A nanobody against a TetR family regulator from Jannaschia

The binder covers a mostly helical surface of its target, a TetR family transcriptional regulator from Jannaschia, lying across neighbouring helices and reaching an adjoining loop.

Target sequence: MTGLSKETLLPRLAAHLLDQGLAGASLRPMARAAGTSDRMLIYHFGTKEELIVETLGVVAADLSARLDTALPPGPANDMATLAGQVLMVIRAPAAAGHFRIWLEVLSDPERQALAGAILDGFHGWVAAHLPQGLPDPEGSAAALLTFVEGAVILEAAGRGAVTDRAIGALFGSKD

Starting nanobody: EVQLVESGGGLVQAGGSLRLSCVASGITLEGSLNAWYRQPPGNERDWVATIKGDNLRYADSVKGRFTVSRDNAKNTLYLQMNSLEPEDTATYYCWDKRKFIWGQGTLVTVSS

Predicted complex (target, then binder):
Amino acid sequence: MTGLSKETLLPRLAAHLLDQGLAGASLRPMARAAGTSDRMLIYHFGTKEELIVETLGVVAADLSARLDTALPPGPANDMATLAGQVLMVIRAPAAAGHFRIWLEVLSDPERQALAGAILDGFHGWVAAHLPQGLPDPEGSAAALLTFVEGAVILEAAGRGAVTDRAIGALFGSKD
Amino acid sequence: EVQLVESGGGLVQAGGSLRLSCVASGITLEGSLNAWYRQPPGNERDWVATIKGDNLRYADSVKGRFTVSRDNAKNTLYLQMNSLEPEDTATYYCWDKRKFIWGQGTLVTVSS
Repeated sequence: MTGLSKETLLPRLAAHLLDQGLAGASLRPMARAAGTSDRMLIYHFGTKEELIVETLGVVAADLSARLDTALPPGPANDMATLAGQVLMVIRAPAAAGHFRIWLEVLSDPERQALAGAILDGFHGWVAAHLPQGLPDPEGSAAALLTFVEGAVILEAAGRGAVTDRAIGALFGSKD
Repeated sequence: EVQLVESGGGLVQAGGSLRLSCVASGITLEGSLNAWYRQPPGNERDWVATIKGDNLRYADSVKGRFTVSRDNAKNTLYLQMNSLEPEDTATYYCWDKRKFIWGQGTLVTVSS
């Protein structure tokens, strides 16, 4: 009679994936990490894939919360400021697991729909944080999203200085 | 249980209007960032509109025709769609940032 709720299980499952990556995304390791059984995970989530998708949703929500903490509320003053603020989150040690998992999701062709849904969500976030009065807000959002994905790859490769130079070229004022 | 449920889709003639609703349960929309997206048949999901407090943002393709709003007492997000065009035909989804969760979608078909 000591069944745990989905609400209690999900943070433990997310912590497990953040620690182990998608290599740890199987029923037994996840059940062990959450303090429950394979059967209880299937009862709550239906299938292993639904379990993984919901758990990765929690990982994405946690990253979203870290963005809220790191950035001022509301629109940024300019694109270079916004890009620099997001880059600071990408570089934070506390988010390293989130971006390692993100790279694993991107590398798996069976998870393309999940990767797309995560990026779509962050597009909505970008839209709310764009500076006011941009001549091409949708183009600026696309540029920022492209920059962010490149930055994640470059940080993973130990080439962060490339990213620092790119901010000026992509988002800096010419005048 | 946390979920978002869209409704209000249907068949409408070009030039017409529809109002979509997204009812949240298990989460509170007030204070969050919410957005509407759409997926045209055979295409990827496109961003439509975002609301965070008083900050409202719209894709260029819908500016002036669509209005996003939120009724915090009803825990419901709305999309008012006016002057509909056949290119607006899509499944419409709502999204919540706090839980990073999507609704299941509601189909809008705009006939010429």

Every structure and outcome here is computed, with nothing measured in the lab. Numbering is sequential along each chain and follows no antibody scheme. Each candidate is built on the current lead, initially the starting nanobody.

The first swap is phenylalanine 100 to tryptophan in the binder's CDR3, where the phenyl ring rests on target Ala60, Ala61, Ile118, Gly121 and Phe122. The modelled interaction gets stronger, and this candidate becomes the lead. Trp100 keeps those partners and adds target Gly57 and Ser64, although binder Thr50 loses a hydrogen bond to the target backbone. The larger ring probably covers more of a patch left open by small side chains.

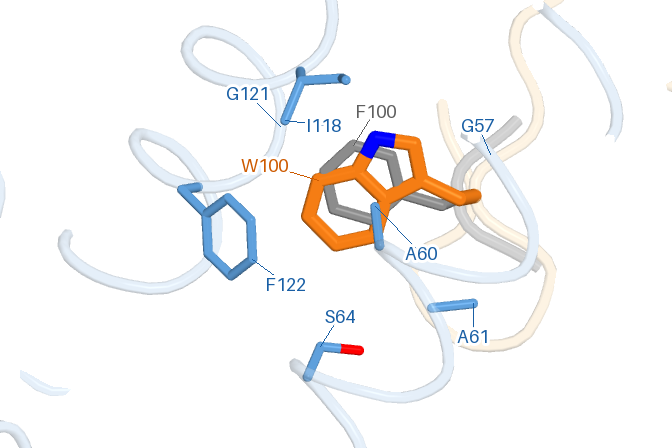
Phenylalanine 100 to tryptophan, with the old side chain gray, the new one orange, and target residues including Gly57, Ser64 and Phe122 blue. In every panel, a dashed line is a polar contact in that particular model; the discussion ignores those that don't recur across predictions.

Next comes arginine 98 to tryptophan, at a CDR3 position that only grazes target Ala61. This is predicted to impair binding severely. Trp98 lies against target Ala61 and Ala65, but binder Leu33 and Asn55 let go of target Ala128, and binder Trp47 leaves target His123. Accommodating the ring seems to disturb the fit elsewhere.

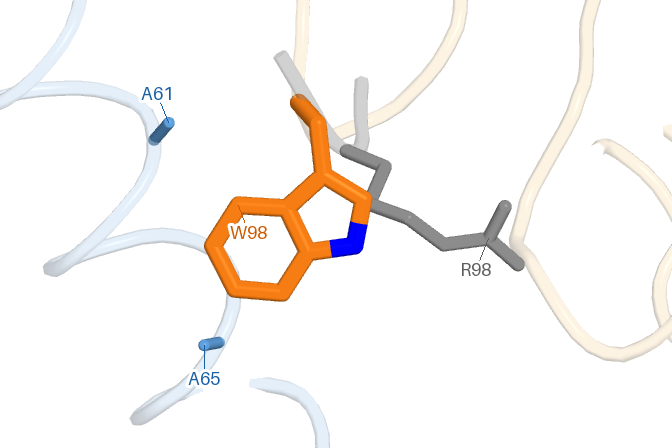
Arginine 98 to tryptophan, beside target Ala61 and Ala65.

The same spot at the edge of target Ala61 is changed again, arginine 98 to lysine. The swap is predicted to be neutral and is not kept. Lysine also just brushes Ala61, suggesting that either flexible, charged side chain can stay out of the way.

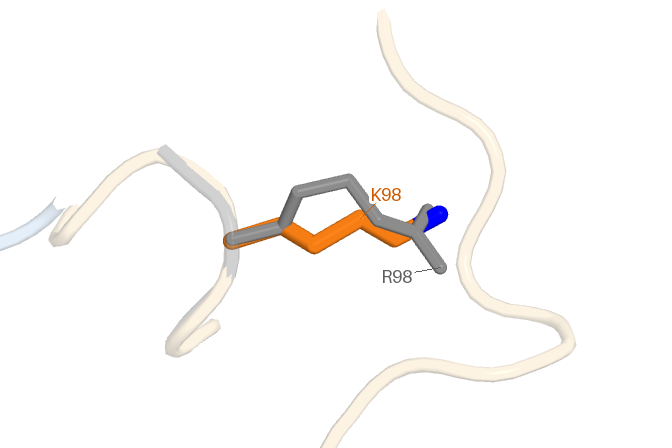
Arginine 98 to lysine, with no target residue near enough to draw.

Tryptophan 100 to valine replaces the ring that bridges the target helices bearing Ala61 and Gly121. The modelled interaction gets far weaker, and the binder can no longer be placed reliably. A short, branched side chain presumably cannot span this patch.

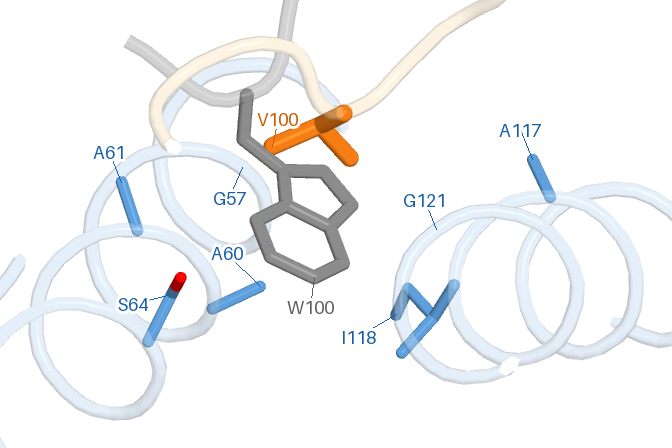
Tryptophan 100 to valine, near target Ala60, Ala61, Ile118 and Gly121.

One candidate pairs leucine 33 to asparagine in CDR1 with threonine 50 to methionine in CDR2. Both old residues touch target Ala128, and the leucine also meets target Trp125. The pair is predicted to be strongly deleterious. Asn33 trades its packing for a hydrogen bond to the backbone of target Gly124, while Met50 sits on target Ala127 and Ala128. Lost hydrophobic cover or added bulk could be responsible, but the swaps cannot be separated.

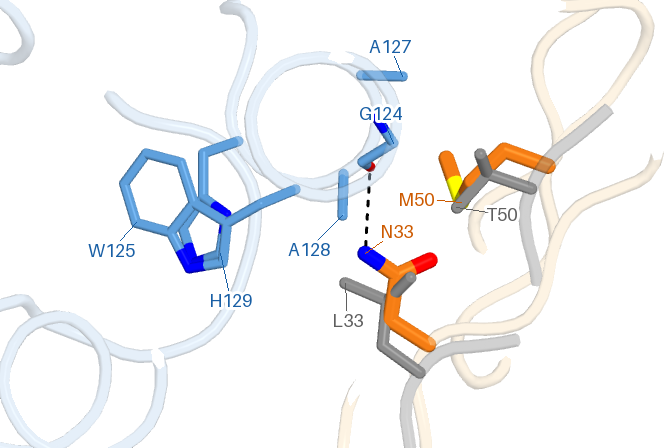
Leucine 33 to asparagine and threonine 50 to methionine, facing target Gly124, Trp125, Ala127 and Ala128.

Asparagine 55 to serine changes a CDR2 residue that hydrogen bonds to the backbone of target Ala128. The modelled interaction weakens. Ser55 makes no lasting contact, probably because it is too short to reach.

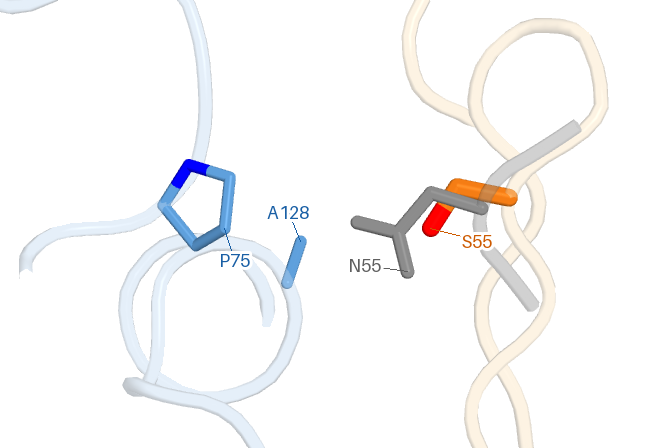
Asparagine 55 to serine, with target Pro75 and Ala128.

Leucine 33 to tyrosine comes with tryptophan 100 to isoleucine, altering the packing on target Trp125 and Ala128 and on the patch between the helices. Predicted binding suffers greatly, and no dependable arrangement emerges. Losing the tryptophan may be enough, as with valine, so the tyrosine cannot be judged.

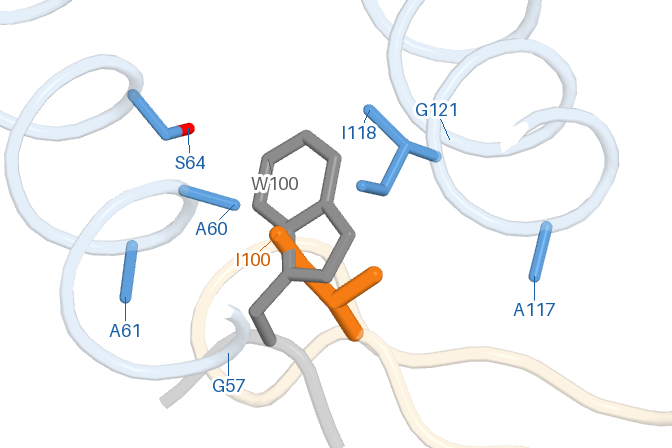
Tryptophan 100 to isoleucine, near target Ala60, Ala61, Ile118 and Gly121.

Another candidate combines lysine 97 to alanine with tryptophan 100 to isoleucine. Beside the tryptophan's patch, CDR3 Lys97 hydrogen bonds to target Ser64, leans on target Trp125 and forms a salt bridge with target Asp68. The modelled interaction is much weaker, with the docking too uncertain to interpret. Both swaps remove interacting groups, and their shares are unknown.

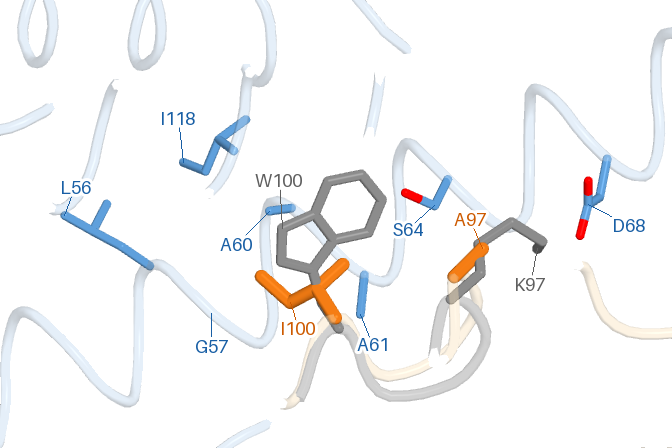
Lysine 97 to alanine and tryptophan 100 to isoleucine, with target Ala61, Ser64, Asp68 and Ile118.

Arginine 57 to lysine is tried with tryptophan 100 to tyrosine. In CDR2, Arg57 hydrogen bonds to the backbone of target Ala127 and Leu130, away from the tryptophan's seat between the helices. The combination is predicted to impair binding. Lys57 bonds to the backbone of target Ala128 instead. Tyr100 keeps much of the packing and bonds to the backbone of target Ile118 and Phe122, but misses Gly57, while binder Leu33 loses its packing. The new hydrogen bonds apparently do not repay the losses.

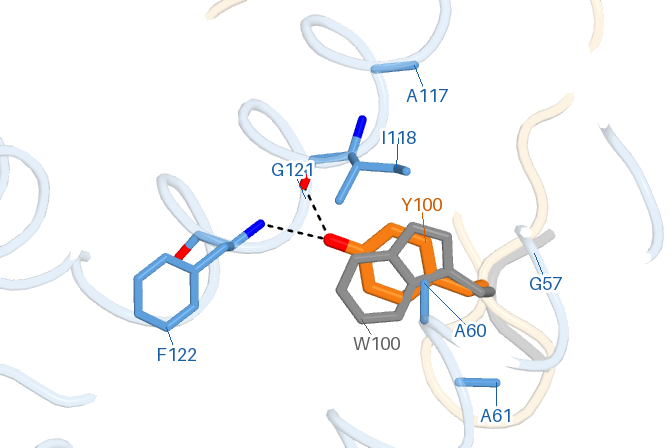
Tryptophan 100 to tyrosine, among target Gly57, Ala61, Ile118 and Phe122.

The same backbone grip and ring packing are changed by arginine 57 to isoleucine and tryptophan 100 to histidine. Together they are predicted to be highly deleterious, leaving no trustworthy model of the complex. Isoleucine's side chain cannot hydrogen bond, and histidine is smaller and more polar than tryptophan, so both may contribute.

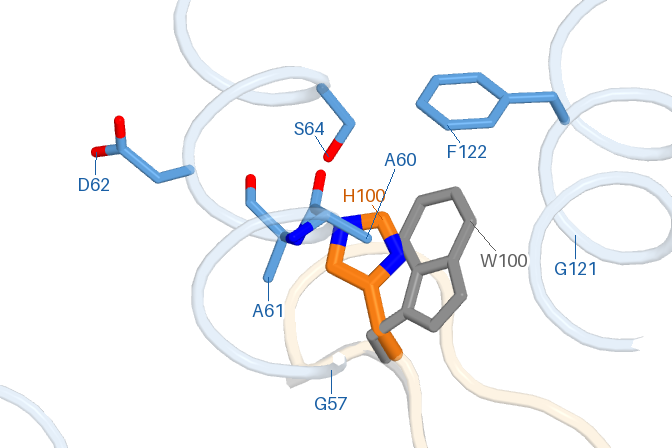
Tryptophan 100 to histidine, laid onto the earlier design's pose near target Ala61, Ser64 and Phe122.

With tryptophan 100 to glutamate, an acid replaces the ring on target Ala60, Ile118 and their neighbours. The modelled interaction weakens sharply, and the binder finds no convincing position. This largely nonpolar patch probably offers little to offset burying a charge.

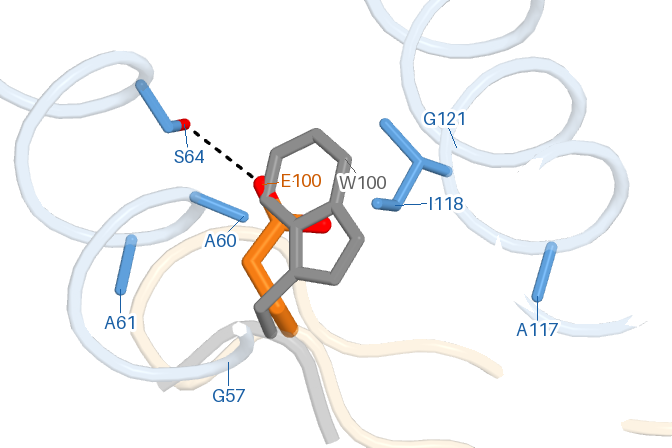
Tryptophan 100 to glutamate, near target Ala60, Ala61, Ile118 and Gly121.

Threonine 50 to arginine changes a CDR2 contact with target Ala128. The prediction is a large loss of binding. Arg50 still touches Ala128, but binder Leu33 comes off both that residue and target Trp125. The long side chain may crowd its neighbour, and limited room would also fit the methionine candidate.

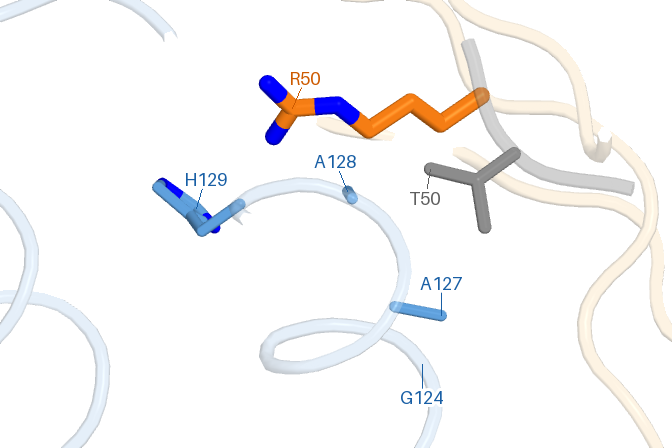
Threonine 50 to arginine, opposite target Gly124, Ala127, Ala128 and His129.

Leucine 33 to serine alters only the residue resting on target Trp125 and Ala128. It is predicted to be deleterious. Ser33 holds no stable contact, the binder shifts, and its framework Tyr37 leaves target Asp120. The leucine's packing likely helps set the binder's position on this helix.

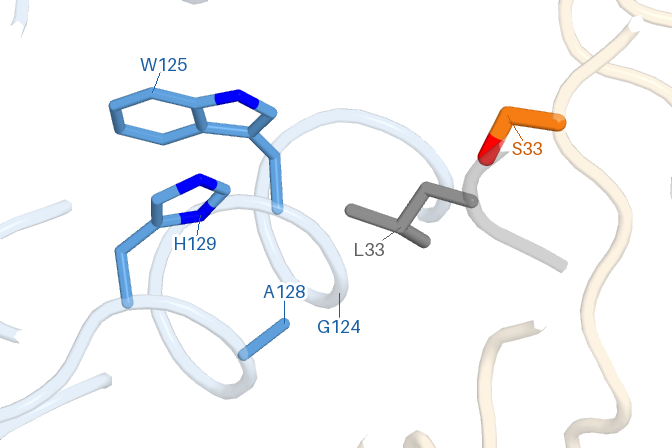
Leucine 33 to serine, beside target Gly124, Trp125, Ala128 and His129.

Lysine 97 to arginine revisits the residue that meets target Ser64, Asp68 and Trp125. It is predicted to improve binding and joins Trp100 in the current lead. Arg97 gives up Trp125, keeps the Ser64 bond and Asp68 salt bridge, and adds a hydrogen bond to the backbone of target Ala61. Binder Lys52 also settles against target Ala128 and His129. The broader hydrogen bonding of the guanidinium group is a plausible cause.

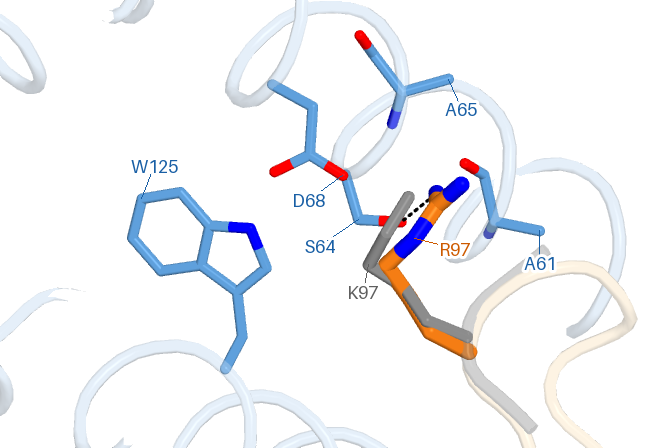
Lysine 97 to arginine, with target Ala61, Ser64, Asp68 and Trp125.

Alanine 59 to isoleucine is paired with arginine 97 to glutamine. The CDR2 alanine scarcely reaches target Glu138, while the arginine engages target Ala61, Ser64 and Asp68. The modelled interaction gets stronger, and both swaps are carried forward. Ile59 and binder Trp47 now press against Glu138, and binder Asp46 bonds to target His123. Gln97 hydrogen bonds to Ser64 and Asp68, so a charge there appears dispensable in this setting, though neither swap can be credited alone.

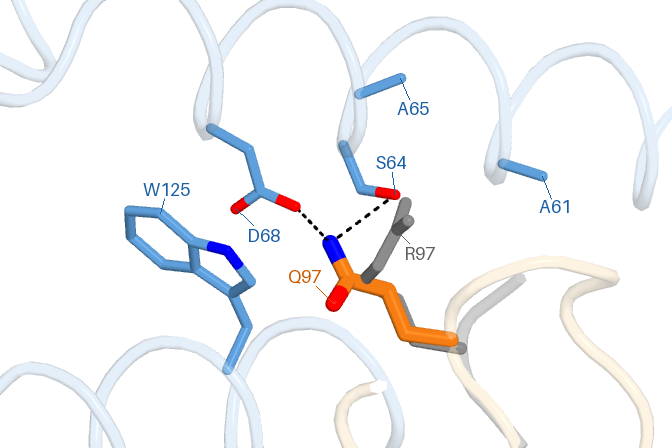
Arginine 97 to glutamine, with target Ala61, Ser64, Asp68 and Trp125.

Arginine 57 to isoleucine, now on its own, replaces the side chain bonded to the backbone of target Ala127 and Leu130. This is predicted to impair binding, so the current lead stands. Ile57 merely skims Ala127, and the bond from binder Asp46 to target His123 disappears. The end of this helix probably needs a long hydrogen bond donor.

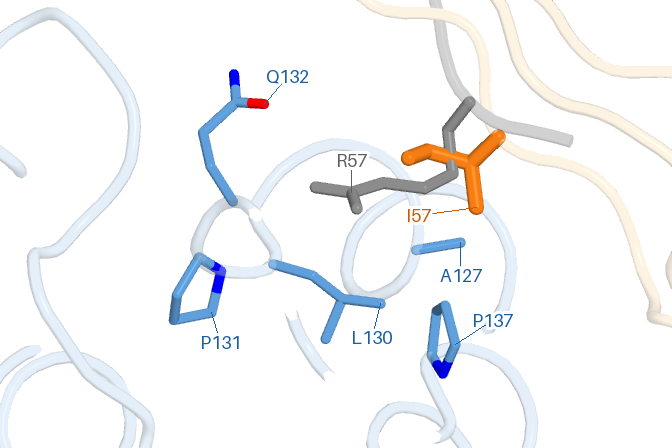
Arginine 57 to isoleucine, near target Ala127, Leu130, Pro131 and Gln132.

The best design overall carries alanine 59 to isoleucine, lysine 97 to glutamine and phenylalanine 100 to tryptophan. Its modelled interaction is far stronger than the starting nanobody's, and its interface is predicted with confidence.

Final sequence: EVQLVESGGGLVQAGGSLRLSCVASGITLEGSLNAWYRQPPGNERDWVATIKGDNLRYIDSVKGRFTVSRDNAKNTLYLQMNSLEPEDTATYYCWDQRKWIWGQGTLVTVSS

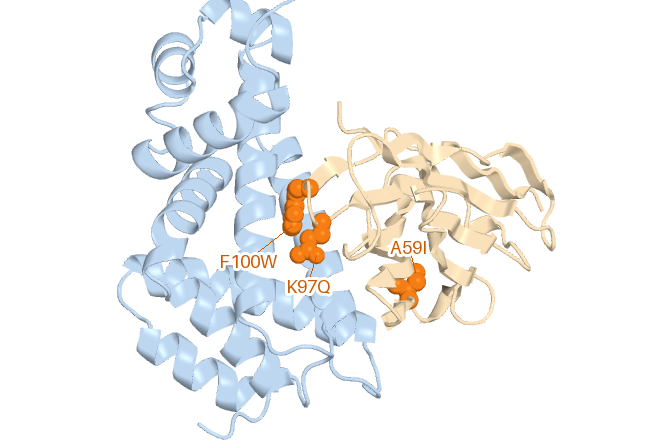
The final complex, with the target pale blue, the binder pale orange and the side chains that differ from the start as orange spheres.

Against this target, the predictions favor a large aromatic at binder position 100, with tryptophan the best of those tried. They favor leucine at 33 over target Trp125 and Ala128, a compact threonine at 50, and donors that reach the target backbone, asparagine at 55 and arginine at 57. At 97 they favor a long polar side chain facing target Ser64 and Asp68, either arginine or, alongside isoleucine at 59 against target Glu138, glutamine. They argue against small, branched or acidic residues at 100, tryptophan at 98, arginine at 50, and shorter side chains at 33, 55 and 57.